# Substitutions in a nanobody against a DUF2007 domain-containing protein

The target was a DUF2007 domain-containing protein from Cyanobacteriota.

Target sequence: MSWITLRTTAMRWEAELMEQVLAAHGIPARIVDLGLTSYMGMGSPAALQVQSAHQWAARLLLSPIEEELESAD

Starting nanobody, numbered sequentially along the chain: QVQLQESGGGLVQAGGSLRLSCAASGSTSGIVLMGWYRQAPGKQRELVAHSTRRNRAIYADSVKGRFTISRDNAKNTVYLQMNSLKPEDTAVYYCNALAPSSSGRGAQYWGQGTQVTVSS

The two are predicted to dock like this:
């Protein structure tokens, strides 16, 4: 069982909200900081990771949230 | 900060229905998700449903087809319509909101809970 990156986010809080949804469904997740700096005030680029056994379930659960965050552009 | 207030809980017979409401106040414009968790005595708190600002819903498998979440953004309120209630739905139901914080971290906010009791 290995950690895989489900997606990257421009801001850490985006990954943290997704992590909280995954945790609510019993899916362990972790966040890896991808940037050297977070001086933008709202966070820094991050990778949201899950174990490979949960990849399918995690992508299905996160789809509505990803739509919400993409529309903020 | 966000304050959440639940209402609509009570006692109902199996097969019956209840509608829960949760109103958010305070700094509500940043809320991404609103939803419901529940906790029965001696069990861990579990997700029931989340709704996005676009009214896209995420449900626990145990409630799909019976519960419907909806969100009224103008009132900063989320609703949970609970149909075909079963004794195993008996729990304290907590409103939950997920939002960014000023630190760039995610934040959760919780209501005080409302009791739902389903008699057999």
């Amino acid at each position: 069982m290995s950690w895989i990156t489900l997606r990257t986010t421009a801001m850490r809080w985006e990954a943290e909200l997704m992590e909280q949804v995954l945790a609510a469904h019993g899916i362990p997740a972790r966040i890896v900081d991808l940037g050297l700096t977070s001086y933008m005030g709202m966070g820094s680029p991050a990778a949201l990771q899950v174990q490979s056994a949960h990849q399918w379930a995690a992508r299905l659960l996160l789809s509505p949230i990803e739509e919400e965050l993409e529309s903020a552009d | 900060q966000v304050q959440l207030q639940e209402s609509g809980g009570g006692l109902v017979q199996a097969g019956g229905s209840l509608r829960l409401s949760c109103a958010a106040s305070g700094s509500t414009s940043g809320i991404v998700l609103m939803g419901w968790y529940r906790q029965a005595p001696g069990k861990q708190r579990e997700l029931v449903a989340h709704s996005t600002r676009r009214n896209r819903a995420i449900y626990a498998d145990s409630v799909k087809g019976r519960f419907t979440i909806s969100r009224d953004n103008a009132k900063n309120t989320v609703y949970l319509q609970m149909n075909s209630l079963k004794p195993e739905d008996t729990a304290v139901y907590y409103c939950n909101a997920l939002a960014p914080s000023s630190s760039g971290r995610g934040a959760q906010y919780w209501g005080q809970g409302t009791q739902v009791t389903v008699s057999s």

All structures and outcomes here were computed, and none was tested by experiment.

## A57Y

With A57Y in CDR2, interaction with the target was predicted to be disfavoured relative to the starting design, which remained the baseline. A57 had only grazed target P64, and the tyrosine candidate could not be placed reliably. The ring may have been too bulky, but so faint a contact explains little.

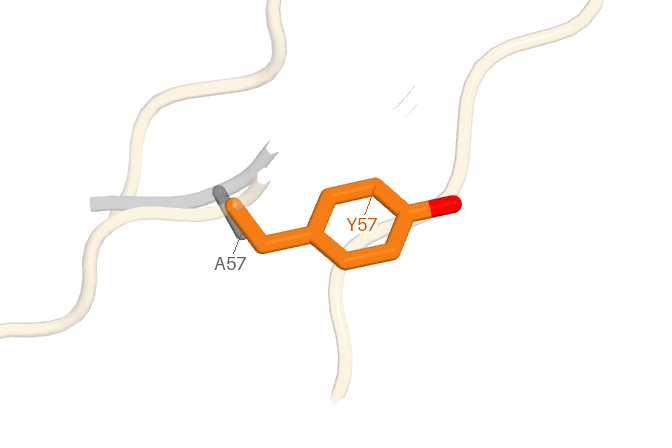
The A57Y site, with no target residue near enough to draw; close-ups show old side chains in gray, new ones in orange and target residues in blue. Each close-up shows one of several predicted models, with close polar atoms joined by dashes; the text follows the consensus of the predictions, so the two can differ.

## R53G

Predicted engagement of the target waned sharply with R53G. The CDR2 arginine had rested against target E68 and formed a salt bridge with it, and no convincing binding mode emerged without it. Glycine removes both packing surface and charge while loosening the backbone, and any of these could have contributed. R53 stayed.

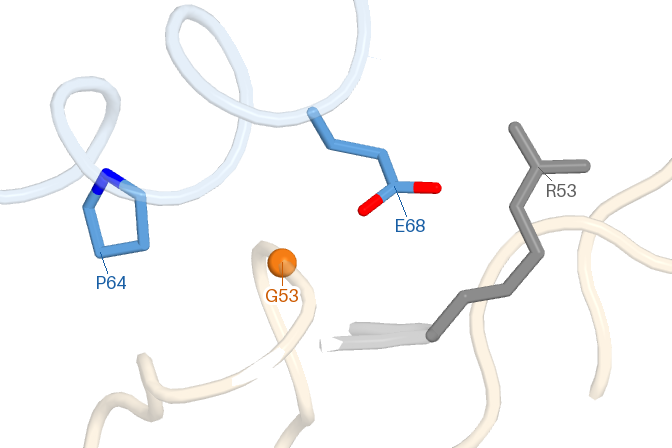
R53G laid onto the baseline pose, beside target P64 and E68.

## V32Q+L98Y+A99V

The V32Q+L98Y+A99V candidate was predicted to bind worse and was dropped. In the baseline, V32 of CDR1 lay against target W13 and L17, while in CDR3, L98 pressed on that same leucine and A99 skimmed it. The new pose was uncertain. A polar glutamine may have suited this hydrophobic patch poorly, though the three effects could not be separated.

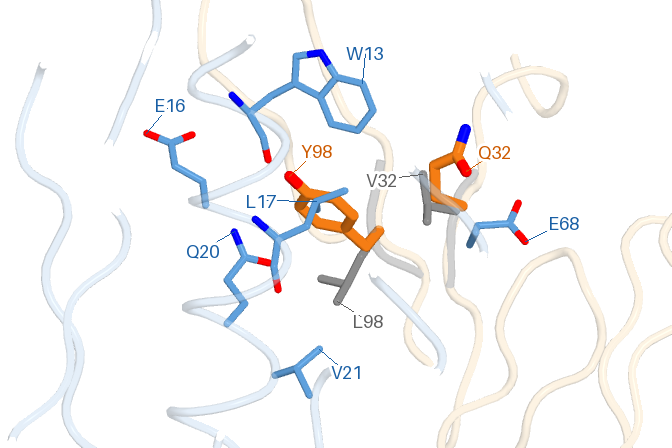
L98Y and V32Q laid onto the baseline pose, with target W13, E16, L17, Q20, V21 and E68.

## G104A+R105N

With G104A+R105N in CDR3, computed affinity stayed about level, and the baseline was kept. G104 had made a main-chain hydrogen bond with target W13. R105 had formed a salt bridge with target E16, but also lay against the like-charged target R12.

The replacements made only glancing contacts, and the nanobody shifted. G106 lost its hydrogen bond to target E16, while framework Y37 gained one to target Q20 and L47 met target V21. These new contacts may have offset the losses.

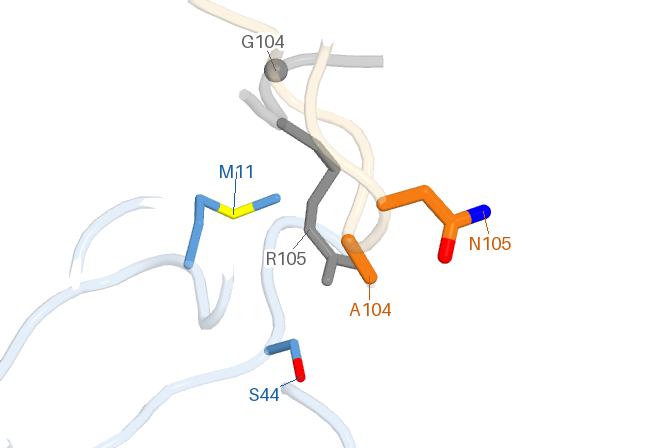
G104A+R105N near target M11 and S44, with the old binder laid onto the new pose.

## T52Y+L98T+R105H

Under T52Y+L98T+R105H, the modelled interaction was disfavoured, so none of the three was retained. T52 had sat against target P64 and E68, L98 against target L17, and R105 against target R12 and E16. No dependable pose was found. Crowding at 52 and reduced hydrophobic cover at 98 were both plausible causes.

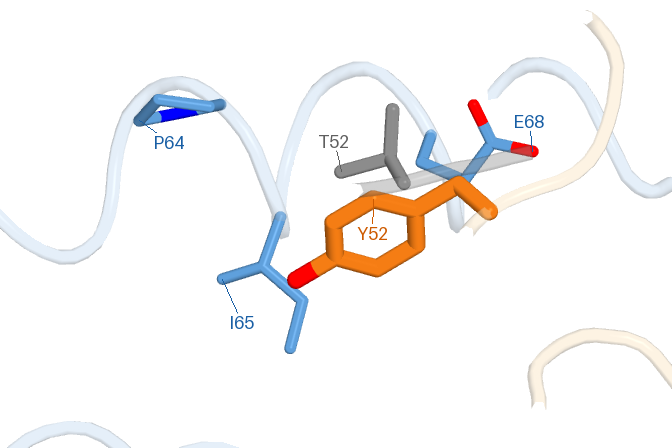
T52Y beside target P64, I65 and E68.

## H50R

Engagement by the H50R candidate waned in the prediction, and the histidine stayed. This CDR2 residue had only brushed target V21. A long, charged arginine may have been hard to accommodate beside that nonpolar side chain, but the complex was too uncertain to show it.

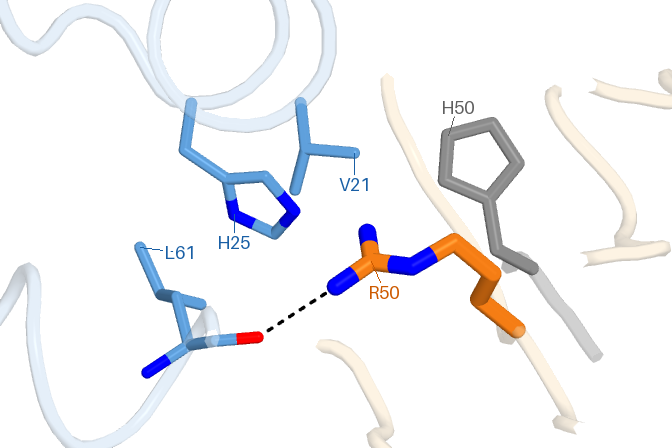
H50R with target V21, H25 and L61.

## I58G+S103K

The I58G+S103K candidate was expected to bind worse and was set aside. I58 in CDR2 had covered target P64 and I65, whereas S103 in CDR3 had no lasting contact. Loss of the hydrophobic side chain at 58 was therefore the likelier cause, although the candidate had no reliable pose and the lysine was not tested alone.

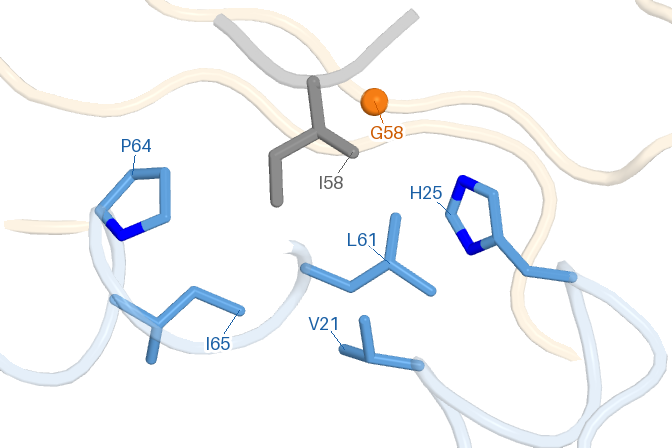
I58G among target V21, H25, L61, P64 and I65.

## L33F+R53A+G106D

With L33F+R53A+G106D, predicted affinity decreased, and the baseline stood. L33 had contacted target I65, R53 had paired with target E68, and the G106 backbone had hydrogen-bonded to target E16. The candidate's placement was unresolved. Removing R53 had already proved costly, and an aspartate near target E16 could have added charge repulsion.

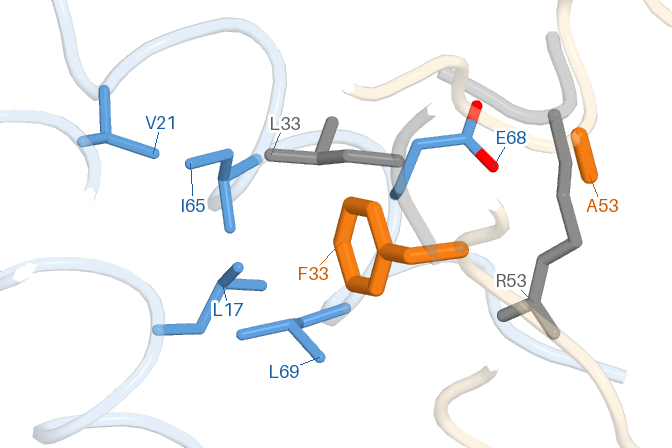
L33F and R53A with target L17, V21, I65, E68 and L69.

## I58L+S103N

Under I58L+S103N, interaction was predicted to be favoured, and this candidate became the baseline. L58 lay on target P64 and I65 just as isoleucine had, and N103, like serine, made no persistent contact. Leucine branches farther from the backbone and may have fitted that surface more comfortably, but the contacts did not explain the gain or assign it to either substitution.

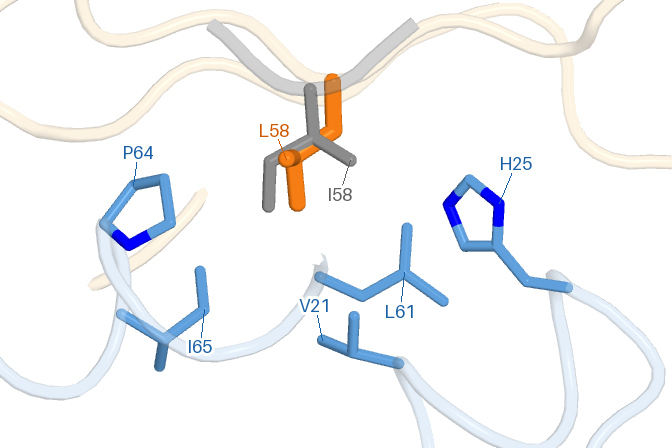
I58L among target V21, H25, L61, P64 and I65.

## L98G+P100L+Q108T

Modelled engagement fell steeply with L98G+P100L+Q108T, which was discarded. All three CDR3 residues had lain along one helical stretch, with L98 on target L17, P100 on target W13 and Q108 on target Q20. No credible pose remained. Cutting back two side chains while releasing the proline's backbone restraint may have cost both contact area and loop shape.

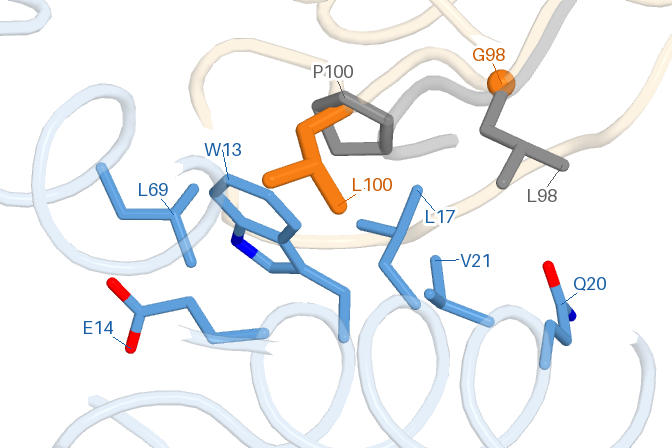
P100L and L98G laid onto the baseline pose, with target W13, E14, L17, Q20, V21 and L69.

## Y59W

The Y59W candidate was predicted to bind far better and became the baseline. Tryptophan, like tyrosine, only grazed target H25, so its own contact did not account for the gain. Elsewhere in CDR2, R54 gained packing and a backbone hydrogen bond with target E68, and L58 reached target L61. In CDR1, V32 lost its contact with target W13. The larger ring may have acted indirectly, by adjusting how CDR2 sat.

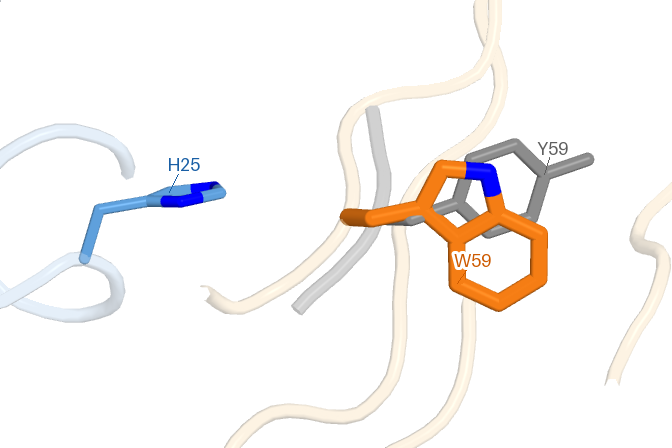
Y59W beside target H25.

## L98Y+G106L+Q108R

With L98Y+G106L+Q108R, computed affinity increased, and all three substitutions entered the baseline. Y98 kept the contact with target L17 and added packing and a hydrogen bond to target Q20. L106 preserved the backbone hydrogen bond to target E16 while laying a new side chain across target W13, E16 and L17. R108 hydrogen-bonded to target Q20, where glutamine had simply rested.

V32 also regained target W13 and L33 reached target L17, though R54 let go of target E68. Fuller coverage of the helix probably helped, but no single substitution could take the credit. L98Y had appeared earlier in a losing combination, a reminder that a group's result need not apply to each member.

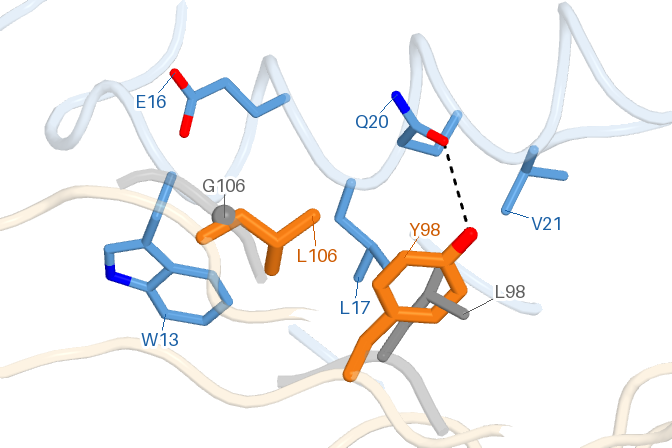
G106L and L98Y with target W13, E16, L17, Q20 and V21.

## Y98E+P100Y

Under Y98E+P100Y, the predicted interaction was strongly disfavoured, and the baseline held. Y98 had spanned target L17 and Q20, and P100 had rested on target W13. The candidate could not be positioned with confidence. A carboxylate beside the target leucine would be costly to bury, and tyrosine at 100 might have crowded the tryptophan or reshaped the loop.

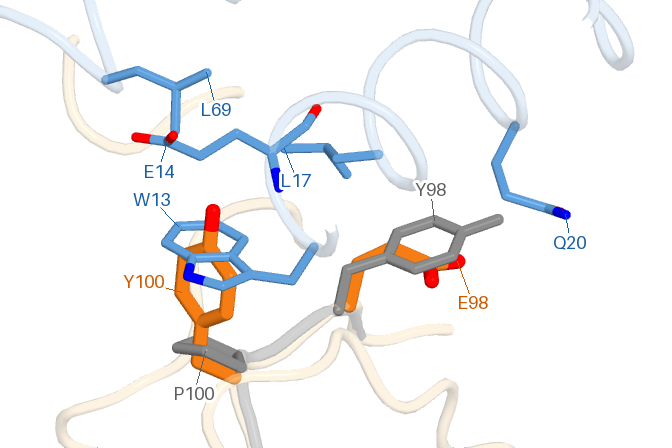
Y98E+P100Y laid onto the baseline pose, with target W13, E14, L17, Q20 and L69.

## W59Y+P100V

The W59Y+P100V candidate was expected to bind about as well as the baseline and was not adopted. Valine took over proline's contact with target W13, and Y59 still only skimmed target H25. G104 lost its main-chain hydrogen bond to target W13, and V32 came off target L17.

The tie was surprising given the earlier gain from Y59W. Either valine compensated, or W59 mattered less once CDR3 had changed; the contacts did not settle which.

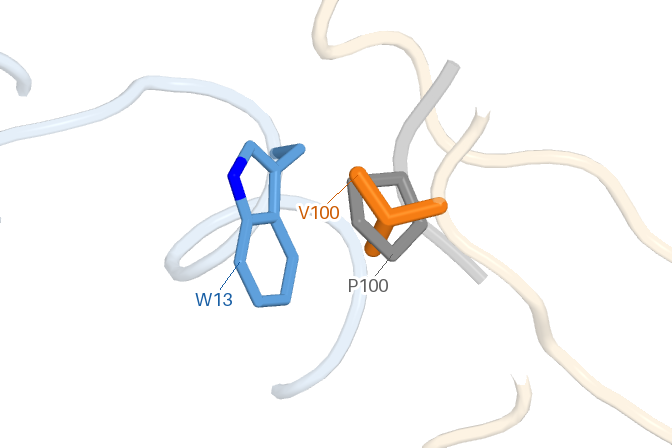
P100V beside target W13.

## L58R+A107R

With L58R+A107R, modelled affinity roughly stayed put, as did the baseline. L58 had covered target L61, P64 and I65. Arginine kept the first two contacts and hydrogen-bonded to target S63 and the backbone of target L60, while R53 lost a backbone hydrogen bond to target E68. Neither residue at binder position 107 made steady contact. Arginine's aliphatic stem and polar tip seemed to offer an even trade for leucine.

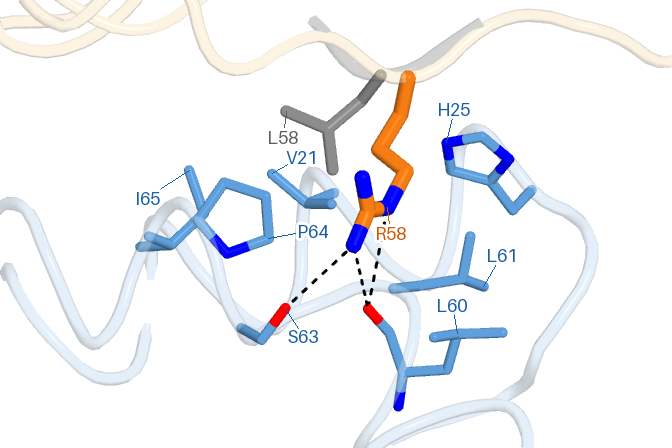
L58R with target V21, H25, L60, L61, S63, P64 and I65.

## L33V+T52D

Predicted engagement waned markedly with L33V+T52D, and neither substitution was kept. L33 had bridged target L17 and I65, and T52 had touched target P64. No trustworthy pose emerged. Valine may have been too short to span the two helical segments, while aspartate would have brought negative charge near target E68.

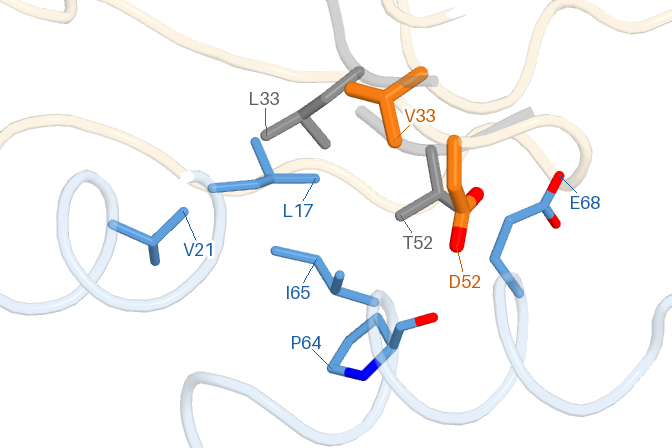
L33V+T52D with target L17, V21, P64, I65 and E68.

## G30S+W59Y+P100V

Under G30S+W59Y+P100V, the computed interaction was essentially unaffected, and the baseline remained. Position 30 in CDR1 made no sustained contact as either glycine or serine. Y59 again brushed target H25, and V100 lay on target W13. The V32 contact with target L17 and the G104 hydrogen bond were lost again, as was the salt bridge from R53 to target E68. That suggested R53 offered more than its charge pairing.

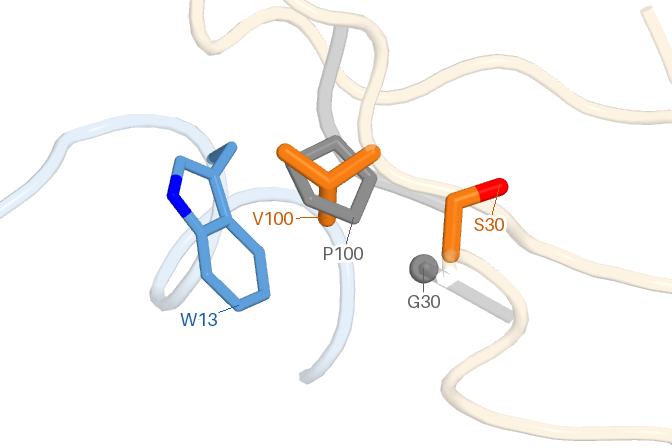
P100V and G30S, shown with target W13.

## L106F

The L106F candidate was predicted to bind far worse and was rejected. Phenylalanine retained leucine's contacts with target W13, E16 and L17, including the backbone hydrogen bond, and extended to target Q20. However, Y98 lost both its packing and its hydrogen bond with that glutamine, and R105 no longer lay against target E16. The ring apparently gained its extra reach by displacing useful neighbours.

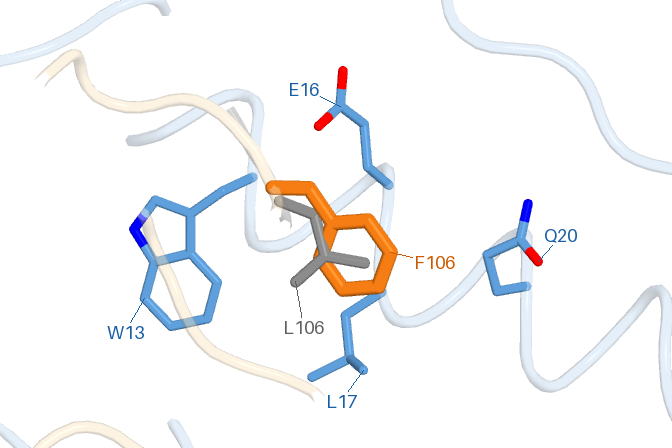
L106F with target W13, E16, L17 and Q20.

## The resulting design

The best design carried I58L+Y59W+L98Y+S103N+G106L+Q108R. It had a confidently modelled interface and was predicted to bind far better than the starting nanobody.

Final sequence: QVQLQESGGGLVQAGGSLRLSCAASGSTSGIVLMGWYRQAPGKQRELVAHSTRRNRALWADSVKGRFTISRDNAKNTVYLQMNSLKPEDTAVYYCNAYAPSSNGRLARYWGQGTQVTVSS

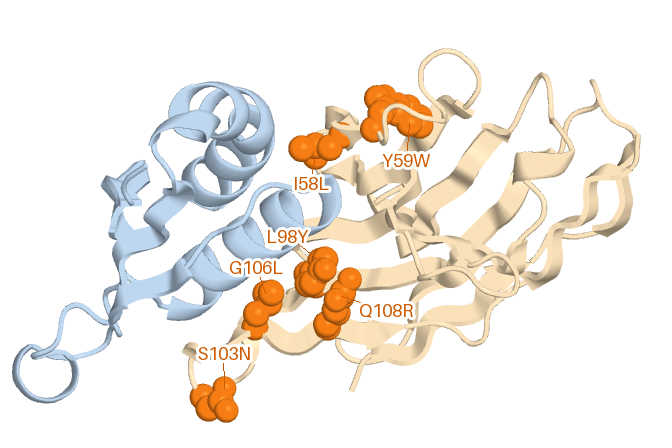
The whole final complex, with the target in pale blue, the binder in pale orange and side chains that differ from the start as orange spheres.

## What this target wants from a binder

The predictions favoured hydrophobic cover over two helical segments of the target, bordered by polar contacts. Around target W13 and L17, that meant V32 and L33 from CDR1, a compact proline or valine at binder position 100, and leucine at 106. Y98 and R108 supplied hydrogen bonds to target Q20, with their benefit seen only together with L106. R105 paired with target E16, though an earlier baseline had tolerated its replacement. Framework Y37 and L47 covered the region of target A24 and H25.

Along the segment from target L61 to E68, the favoured arrangement had threonine at binder position 52 and a side chain with substantial aliphatic surface at 58, either leucine or arginine. R53 faced target E68, and R56, which was never varied, paired with target E67. Tryptophan at 59 gave a large predicted gain, apparently indirect and possibly dependent on the rest of the sequence.

The predictions argued most clearly against glycine at 53 and phenylalanine at 106, followed by arginine at 50 and tyrosine at 57. Combined substitutions gave more tentative warnings against acidic residues at 52, 98 and 106, a polar residue at 32, and shorter side chains at 33, 58 and 98.